# Fitting an antibody to a single-stranded DNA-binding protein

How does an antibody grip a surface where greasy side chains, charges and exposed backbone lie side by side? Covering the greasy parts releases water, but every polar group buried along the way needs a new partner. That was the problem posed by a site on the single-stranded DNA-binding protein of Ruegeria sp. HKCCD8929. Plausible as they may seem, all the structures and binding effects here were computed, not measured.

The target: MYTFAEVRIQGHVGKAPTVTGNVMKFNVAKSESWTDRDTGERRERTKWNTITVFDSNPGFNWIRDNLNKGDLVYIEAEVQNTSYEKNGETVYGVSIIADKVAIVPTGRNGN

The starting antibody Fv: VH: QVQLVQSGAEVRKPGASVKVSCKASGDDFRFQEISWVRQAPGQGLEWMGSIIPVVSYTAYAQKFQGRVTITADESTSTAYMELSSLRSEDTAIYYCARQDLESFSKYSWGKGTLVTVSS VL: DIQMTQSPSTLSASIGDRVTITCRASEGGDYNLAWYQQKPGKAPKLLIYKTSSRASGAPSRFSGSGSGTDFTLTISSLQPDDFATYYCQQDGFLNMTFGGGTKLEIK

In silico complex, binder last:
């Protein structure tokens, strides 16, 4: 075994997962803040990633039933570029397919 | 199912330290939250702190801040709680408890470690 | 720091009774309260998490409810196995604290 493409993501869940057929999807926000060098102002930016979970994942039912908006999650996933043909056009995307999804308990009450 | 095995009973003098271990077996140790909760004789449950190895998170109850150190060794799947500057009121059963963050299946508790602080 | 005030401290009841145990937080929270059962000489056992979700293996006669600062554990029909001490815990906050406990005794 000599190849892999993996990503680790930690962030807050946007909305509760949606299930379509054998696929569950949810979005995870990575929030960033910094002080602007020129102005001294605090700046914020949110980066989003869509997580795909297949029903073959042993955690599928648990994630569907327990993952909520605002939860802090830690995810180990496989990443790949995707493409498919639609009406003669190639449509490009990125797929992040979860292996492990953990709900990280924090001070989520009152955070 | 994760089993939690705690180290044996300890006797210490006031002012000493004690280190209690909690070995988890079964699921991936990185994805466990290990919490330490003590119970003095005839008293209620008192949370001391928690560790989550996969995200390098450690939290302590304010009452124990500065006296307690919680660590984990992923290679042995073992968490540790060390309590320093012991007093007689630290005599208690010290439990470790775990929560699996991947499945939220549940809350195994160790059997407890009696720590007795006496002159 | 959040304080958890649990009442009553002792409750006497008969098999078949419906009982309620209350827990009041000193500050409001948006999420998680847990309930534990503990029998003498044994480690605590989780019954309820996230205020109203039943833990795996918890009998269906146990239910949790509440919001803001006021939370309740209800046992719909007491069984012999239910005589124990019950604790609430604020989960997920700094200073995750337990209530003082409620000892449920046979009448």
């Amino acid at each position: 075994m000599y190849t892999f493409a993996e990503v680790r993501i930690q962030g807050h869940v946007g909305k509760a997962p949606t299930v379509t057929g054998n696929v569950m999807k949810f979005n995870v926000a990575k929030s960033e803040s910094w002080t602007d060098r020129d102005t001294g102002e605090r700046r914020e930016r949110t980066k989003w990633n869509t997580i795909t979970v297949f029903d073959s994942n042993p955690g599928f039912n648990w994630i569907r039933d327990n993952l909520n908006k605002g939860d802090l999650v830690y995810i180990e996933a496989e990443v790949q570029n995707t493409s498919y043909e639609k009406n003669g056009e190639t449509v490009y995307g990125v797929s992040i397919i979860a292996d492990k999804v953990a709900i990280v308990p924090t001070g989520r009450n009152g955070n | 199912q994760v089993q939690l095995v705690q180290s044996g009973a300890e006797v210490r003098k006031p002012g000493a330290s004690v280190k209690v271990s909690c070995k988890a077996s079964g699921d991936d140790f990185r994805f466990q939250e290990i919490s330490w909760v003590r119970q003095a004789p005839g008293q209620g449950l008192e949370w001391m702190g928690s560790i989550i190895p996969v995200v390098s998170y450690t939290a302590y109850a304010q009452k124990f801040q500065g006296r307690v150190t919680i660590t984990a060794d992923e290679s042995t799947s073992t968490a540790y709680m060390e309590l320093s500057s012991l007093r007689s009121e630290d005599t208690a059963i010290y439990y470790c408890a775990r929560q699996d963050l991947e499945s939220f299946s549940k809350y195994s508790w160790g059997k407890g470690t009696l720590v007795t602080v006496s002159s | 720091d959040i304080q958890m005030t649990q009442s009553p401290s002792t409750l006497s009841a008969s098999i078949g009774d419906r009982v309620t145990i209350t827990c009041r937080a000193s500050e409001g929270g948006d999420y998680n309260l847990a309930w534990y059962q503990q029998k003498p000489g044994k480690a605590p056992k989780l019954l309820i998490y996230k205020t109203s979700s039943r833990a795996s293996g918890a009998p269906s006669r146990f239910s949790g409810s509440g919001s803001g600062t006021d939370f309740t554990l209800t046992i719909s029909s007491l069984q012999p196995d239910d005589f124990a001490t019950y604790y609430c815990q604020q989960d997920g906050f700094l200073n995750m604290t337990f209530g003082g406990g409620t000892k449920l005794e046979i009448k």

H: and L: mark the antibody's heavy and light chains, each numbered sequentially, and residues without a prefix belong to the target. Each mutant was built on the running best and compared with it.

## 1. H:S103->T and L:Y31->F

H:S103, in CDR-H3, hydrogen-bonded through its backbone to W62, while L:Y31, in CDR-L1, lay against R108. Honestly, this mutant looked like a wash in the predictions, and the starting design stayed. Threonine only grazed W62 and phenylalanine found no steady partner, so neither original contact seemed essential at this stage.

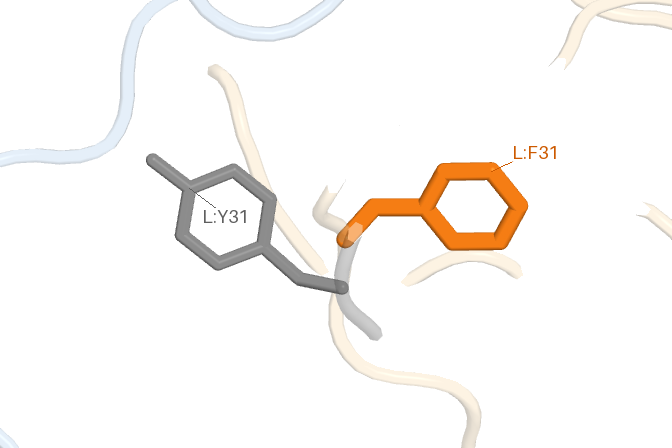
L:Y31->F, with the old binder laid onto the new pose and no target residue near enough to draw; close-ups show old side chains gray, new ones orange and target residues blue. The close-ups each come from a single predicted structure, whose polar contacts are dashed; the discussion ignores those that don't recur across predictions.

## 2. L:N32->A and L:G92->D

Neither L:N32 in CDR-L1 nor L:G92 in CDR-L3 touched the target steadily. The computed outcome left the complex about as stable as before, and neither swap was kept. Aspartate settled against G107 and alanine brushed G107 and N109, but H:V55 lost V104 and L:Y31 lost R108. Gains and losses may have cancelled.

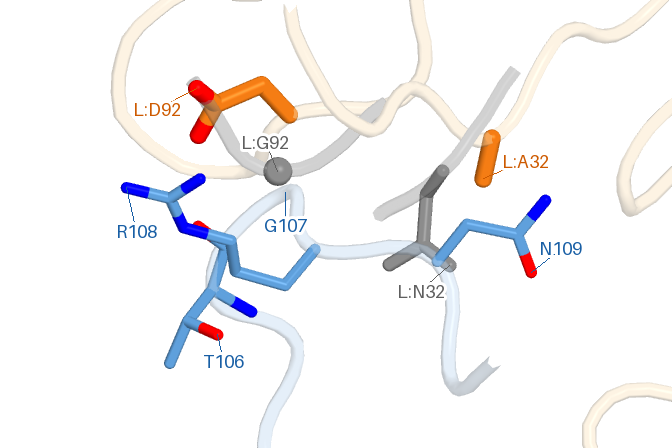
L:G92->D and L:N32->A beside T106, G107, R108 and N109.

## 3. H:E102->M and H:F104->L

In CDR-H3, H:E102 leaned on K100 and formed a salt bridge with it, while H:F104 rested on W62. With these swaps, predicted binding improved greatly, giving a new running best.

The pose shifted. Methionine covered K100 and A102, and leucine reached both W62 and I103. Lysine has a long hydrocarbon stem, and covering it and its nonpolar neighbours probably repaid more than an exposed salt bridge had. The pair prevailed even though H:V55 lost V104 and H:R30 came close to the like-charged K100.

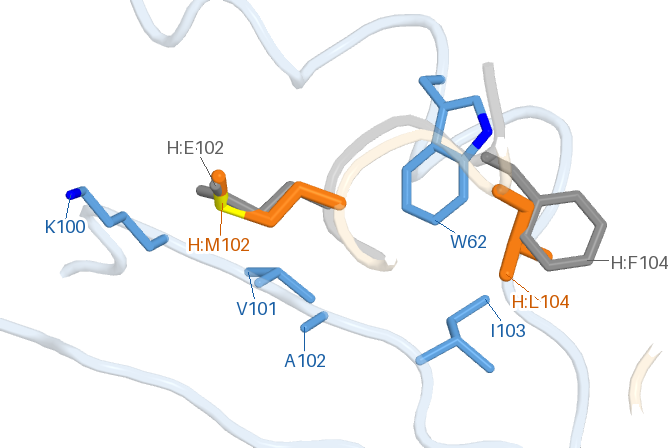
H:E102->M and H:F104->L with W62 and the stretch from K100 to I103.

## 4. H:S103->R and L:M96->A

H:S103 had its backbone hydrogen bond to W62, and L:M96, in CDR-L3, had no regular target contact. These swaps were expected to raise affinity, and both were carried forward.

Arginine lay against W62, a natural partner for its long, flat-tipped side chain. Alanine stayed off the target, yet the light chain engaged: L:D30 and L:N32 paired backbones with N109 and G107, and L:K50 formed a salt bridge with D71. Either swap might have let it settle closer.

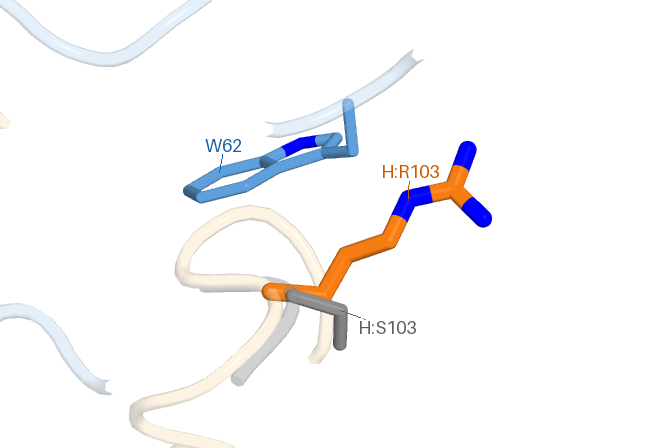
H:S103->R next to W62.

## 5. H:L101->Y and L:Y31->L

H:L101, in CDR-H3, paired its backbone with I103 and touched P105, while L:Y31 rested on R108. The predicted effect was much weaker binding, so the mutant was dropped. No trustworthy pose emerged, leaving no new contacts to read. Tyrosine may have crowded the backbone pairing, but losing the light-chain ring could also have mattered.

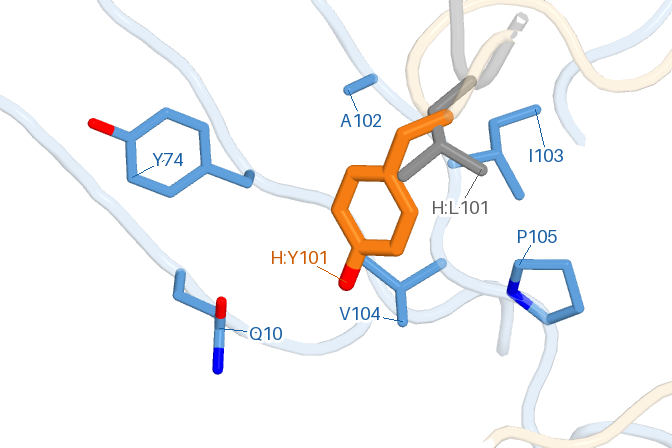
H:L101->Y laid onto the earlier design's pose, among Q10, Y74 and A102 to P105.

## 6. H:V55->L, L:G92->D and L:F93->V

H:V55, in CDR-H2, touched Y74. L:G92 skimmed P105 to G107, and L:F93 paired its backbone with P105. With these swaps, the running best was merely matched in predicted binding, and it kept its place.

Leucine stayed on Y74, aspartate met T106 and G107, and valine kept the backbone bond while touching V104 and P105. L:Y31 gained G107 as L:D30 stopped packing against N109. More contacts evidently need not mean a better design.

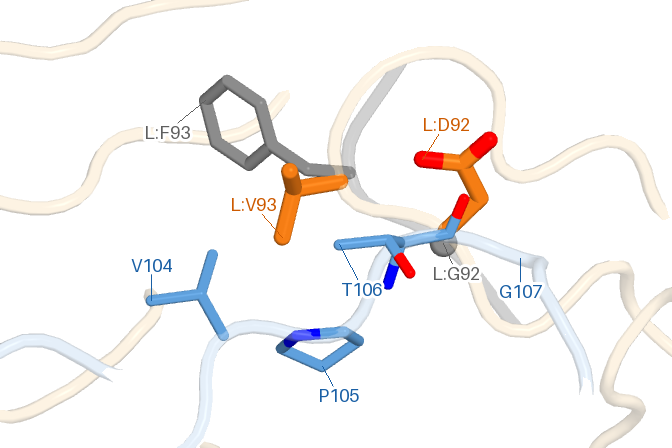
L:G92->D and L:F93->V along V104 to G107.

## 7. H:V54->T and L:Y31->D

H:V54, in CDR-H2, sat against Y74, and L:Y31 against R108. Frankly, the prediction made this mutant look like a long step backward, and it was set aside. Its pose was too uncertain to interpret. Both swaps made a packing side chain more polar, a plausible cost that an aspartate near R108 apparently could not offset.

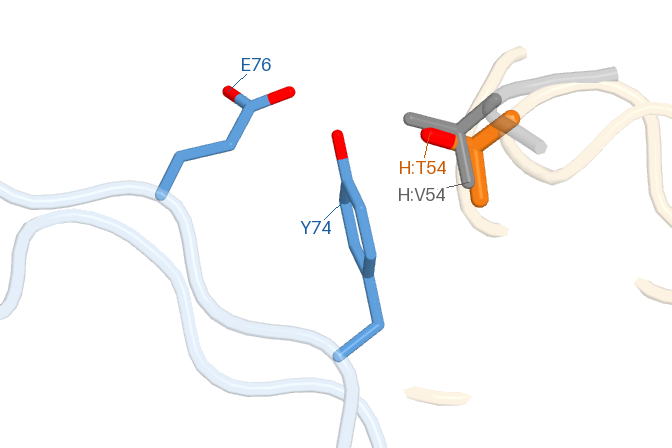
H:V54->T near Y74 and E76.

## 8. H:D28->S, L:D30->R and L:N32->D

H:D28, in CDR-H1, formed a salt bridge with K100. L:D30 held N109, and L:N32 hydrogen-bonded to G107, R108 and N109. The modelled outcome was a strongly destabilized complex, and the running best stood.

Arginine kept the backbone bond to N109 and reached the backbone of K69, but serine and the new aspartate lost their partners. L:D91 and L:F93 also lost backbone bonds to G107 and P105. Aspartate lacks asparagine's side-chain donor, which may have helped unravel this network.

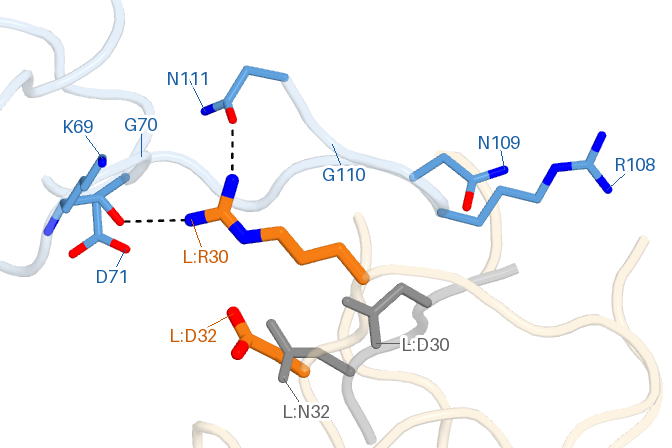
L:D30->R and L:N32->D with K69 to D71 and R108 to N111.

## 9. H:E33->L, H:V55->L and L:N32->A

H:E33, in CDR-H1, only grazed P105. H:V55 touched Y74, and L:N32 bonded to G107, R108 and N109. Here, computed binding improved over the running best, and all three swaps stayed.

H:L33 packed against P105 and H:L55 against Y74. L:A32 kept the backbone bond to G107 and nestled against R108, while H:L101 gained A102 and L:Y31 bonded to N109. Leucine should suit proline's nonpolar ring better than glutamate does. The other two swaps had appeared in neutral mutants, which hinted at H:L33 without isolating it.

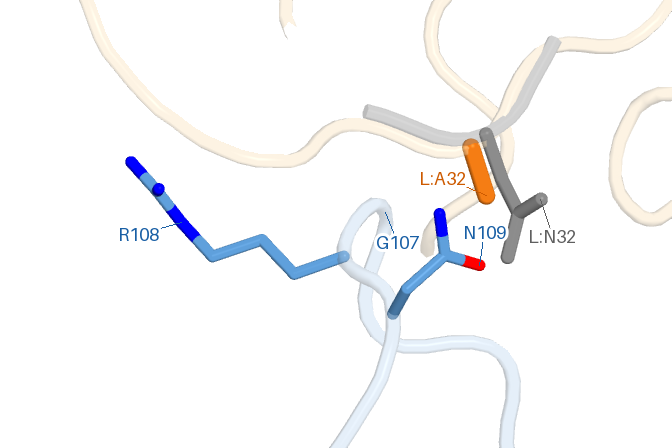
L:N32->A beside G107, R108 and N109.

## 10. H:S105->I and L:D30->T

H:S105, in CDR-H3, just brushed W62, while L:D30 held N109 by packing and by backbone and side-chain hydrogen bonds. The pair was expected to lower affinity sharply and was discarded.

Threonine kept all but the side-chain bond, and isoleucine found no steady contact. H:R103 lost W62, H:L104 lost I103 and H:F31 lost E76, suggesting that the bulky, branched isoleucine may have disturbed its loop.

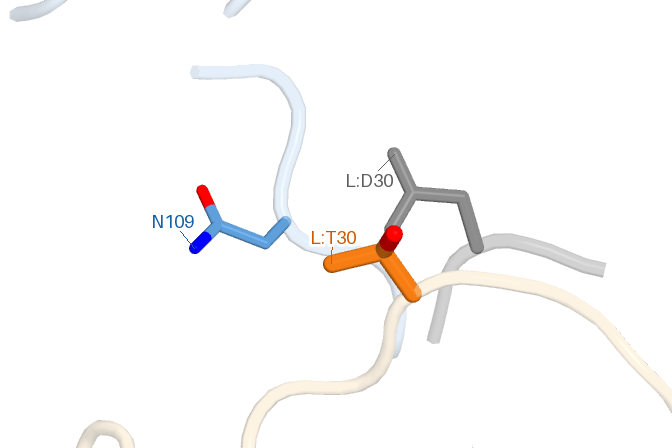
L:D30->T next to N109.

## 11. H:L101->V and L:Q90->N

H:L101 covered A102 and P105 and paired with the I103 backbone. L:Q90, in CDR-L3, touched G107 and hydrogen-bonded to its backbone. The predicted effect of shortening both was far weaker binding, so neither swap was retained.

Valine kept the same partners, but asparagine hardly reached G107. One methylene less probably put the amide out of bonding range, though valine may also have filled its space less well.

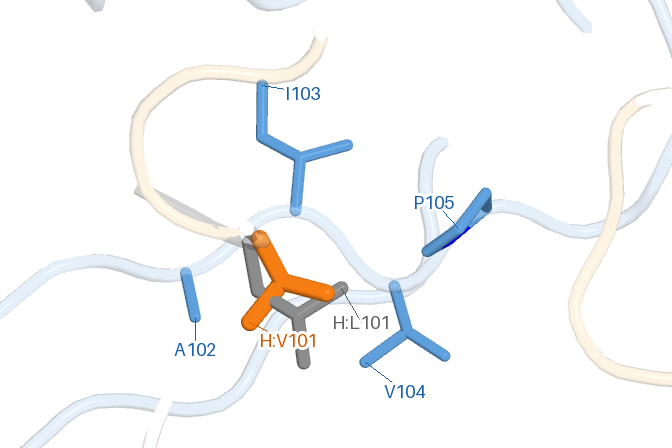
H:L101->V against A102 to P105.

## 12. H:L33->E, H:L101->V and L:G92->A

H:L33 and H:L101 both pressed on P105, and L:G92 skimmed P105 to G107. Against this mutant, the running best was predicted to remain much the better binder.

Glutamate hardly touched P105, valine and H:L104 lost it, and alanine only brushed P105 and T106. L:D30 and L:Y31 lost backbone bonds to N109. H:I52 and L:F93 moved onto the proline, but apparently could not replace the leucines around it.

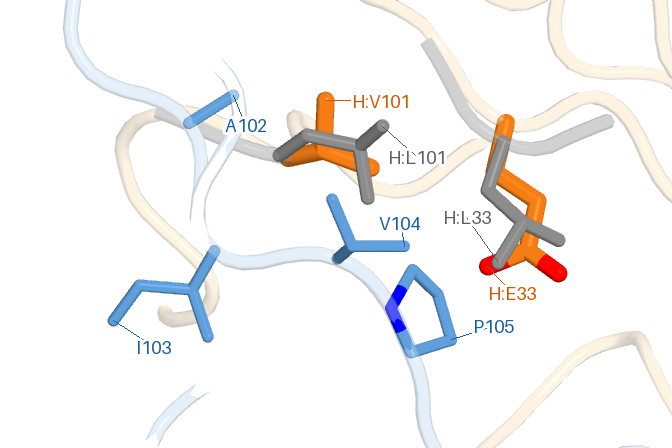
H:L101->V and H:L33->E with A102 to P105.

## 13. H:R30->N, H:L101->M and H:S105->N

H:R30, in CDR-H1, formed a salt bridge with E76. H:L101 held A102, I103 and P105, and H:S105 grazed W62. In truth, the modelled mutant looked like a draw, and nothing was carried forward.

The salt bridge vanished and H:L104 lost P105, but H:N105 hydrogen-bonded to W62. Methionine kept leucine's contacts and added V104. A flexible nonpolar chain seemed acceptable there, and the bridge either mattered little or was compensated.

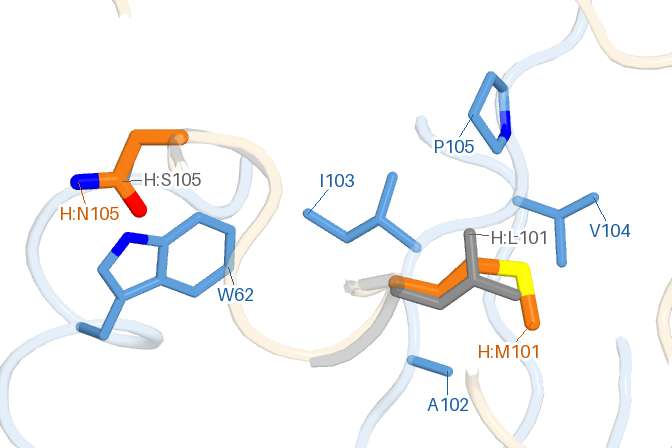
H:L101->M and H:S105->N with W62 and A102 to P105.

## 14. H:L101->Y and L:A32->Q

H:L101 lay along A102 to P105, while L:A32 paired with the G107 backbone and touched R108. The computed outcome was a badly destabilized complex, and both swaps were rejected.

The pose shifted. Tyrosine touched A102 and I103 and bonded to the I103 backbone, but the backbone-to-backbone pairing was gone. Glutamine made no lasting contact, and H:L33, H:M102 and H:R103 lost P105, A102 and W62 respectively. Either larger side chain may have pried the interface out of register.

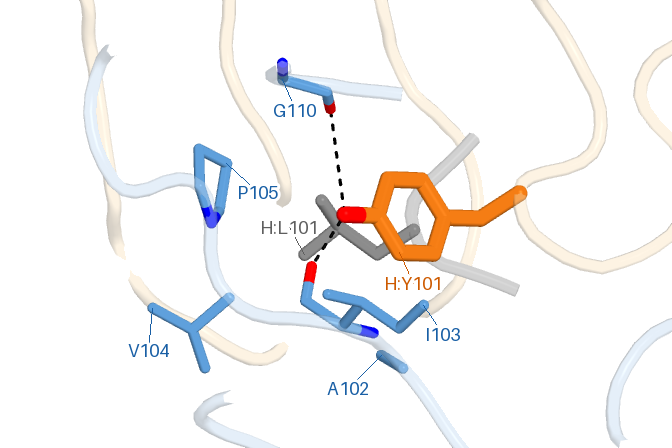
H:L101->Y with A102 to P105 and G110.

## 15. H:V54->T and H:M102->Q

H:V54 rested on Y74, and H:M102 on K100 and A102. This time, predicted binding deteriorated, leaving the running best in place.

Glutamine kept methionine's partners, but threonine came off Y74. H:D28 lost its salt bridge, and L:Y31 its bond to N109. Both swaps preserved rough shape while adding polarity, so the cost of shedding water was a likely culprit.

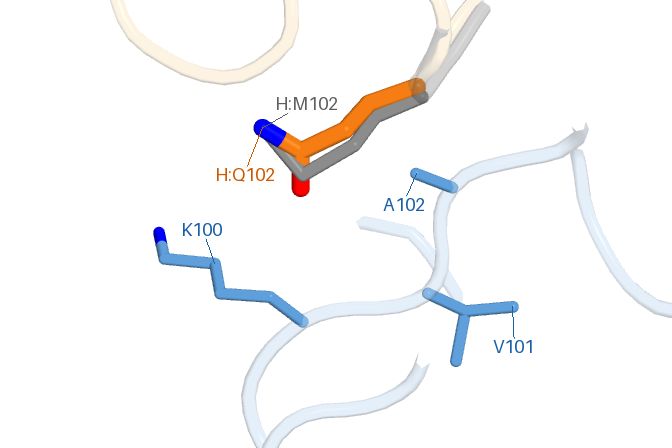
H:M102->Q beside K100, V101 and A102.

## 16. H:L55->V, H:L104->E and L:F93->L

H:L55 touched Y74, and H:L104 spanned W62, I103 and P105. L:F93 touched V104 and paired with the P105 backbone. These swaps were expected to lower affinity and were not adopted.

Valine stayed on Y74, but glutamate kept only W62, and L:L93 merely grazed P105. Contacts from H:R103 to W62 and L:Y31 to R108 were lost, as was the D71 salt bridge. A carboxylate probably suited this greasy patch poorly, though the light-chain swap could share the blame.

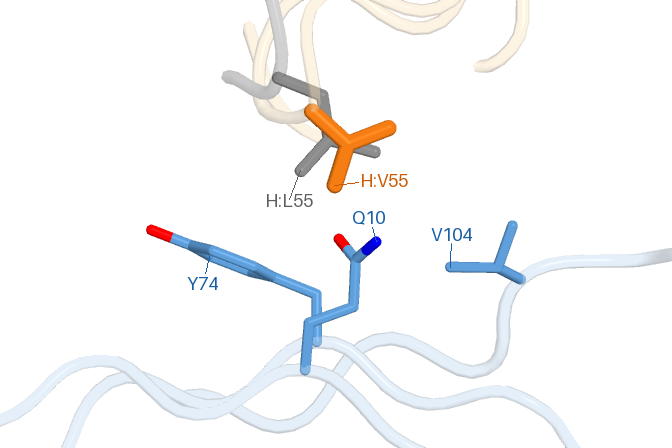
H:L55->V near Q10, Y74 and V104.

## What this target wants

The overall best was mutant 9, predicted to bind far better than the start, with a confidently modelled interface. It carried H:E33->L, H:V55->L, H:E102->M, H:S103->R, H:F104->L, L:N32->A and L:M96->A.

Its sequence: VH: QVQLVQSGAEVRKPGASVKVSCKASGDDFRFQLISWVRQAPGQGLEWMGSIIPVLSYTAYAQKFQGRVTITADESTSTAYMELSSLRSEDTAIYYCARQDLMRLSKYSWGKGTLVTVSS VL: DIQMTQSPSTLSASIGDRVTITCRASEGGDYALAWYQQKPGKAPKLLIYKTSSRASGAPSRFSGSGSGTDFTLTISSLQPDDFATYYCQQDGFLNATFGGGTKLEIK

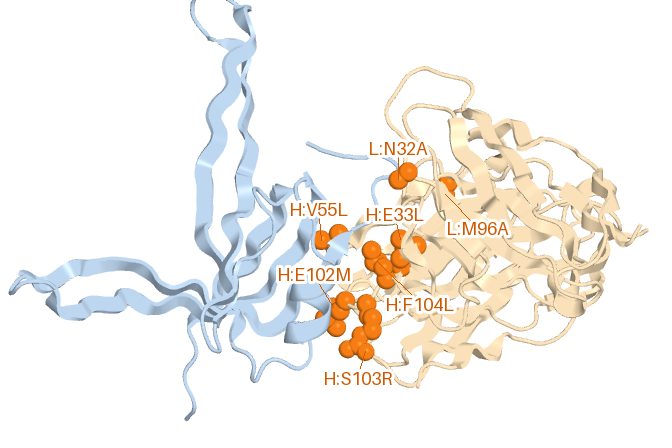
The whole final complex, with the target pale blue, the binder pale orange and side chains that differ from the start as orange spheres.

Swaps always came in groups, so preferences at single positions remained inferences. The predictions favored nonpolar cover from K100 to P105: leucine at H:33 and H:104, methionine at H:102, and leucine or methionine at H:101, whose backbone paired with I103. Y74 suited the nonpolar H:F31, H:V54 and H:L55, and W62 accommodated arginine at H:103.

Along P105 to N109, they favored hydrogen bonds, mostly between backbones, from L:D30, L:Y31, a small L:A32, a full-length L:Q90, L:D91 and L:F93. Salt bridges from H:D28, H:R30 and L:K50 completed the interface, though the one from H:R30 seemed replaceable.

The predictions disfavored mutants with polar or charged groups at the greasy positions H:33, H:54, H:102 and H:104, tyrosine or valine at H:101, or isoleucine at H:105. The same went for light-chain changes that loosened the hydrogen bonds along the target's loop.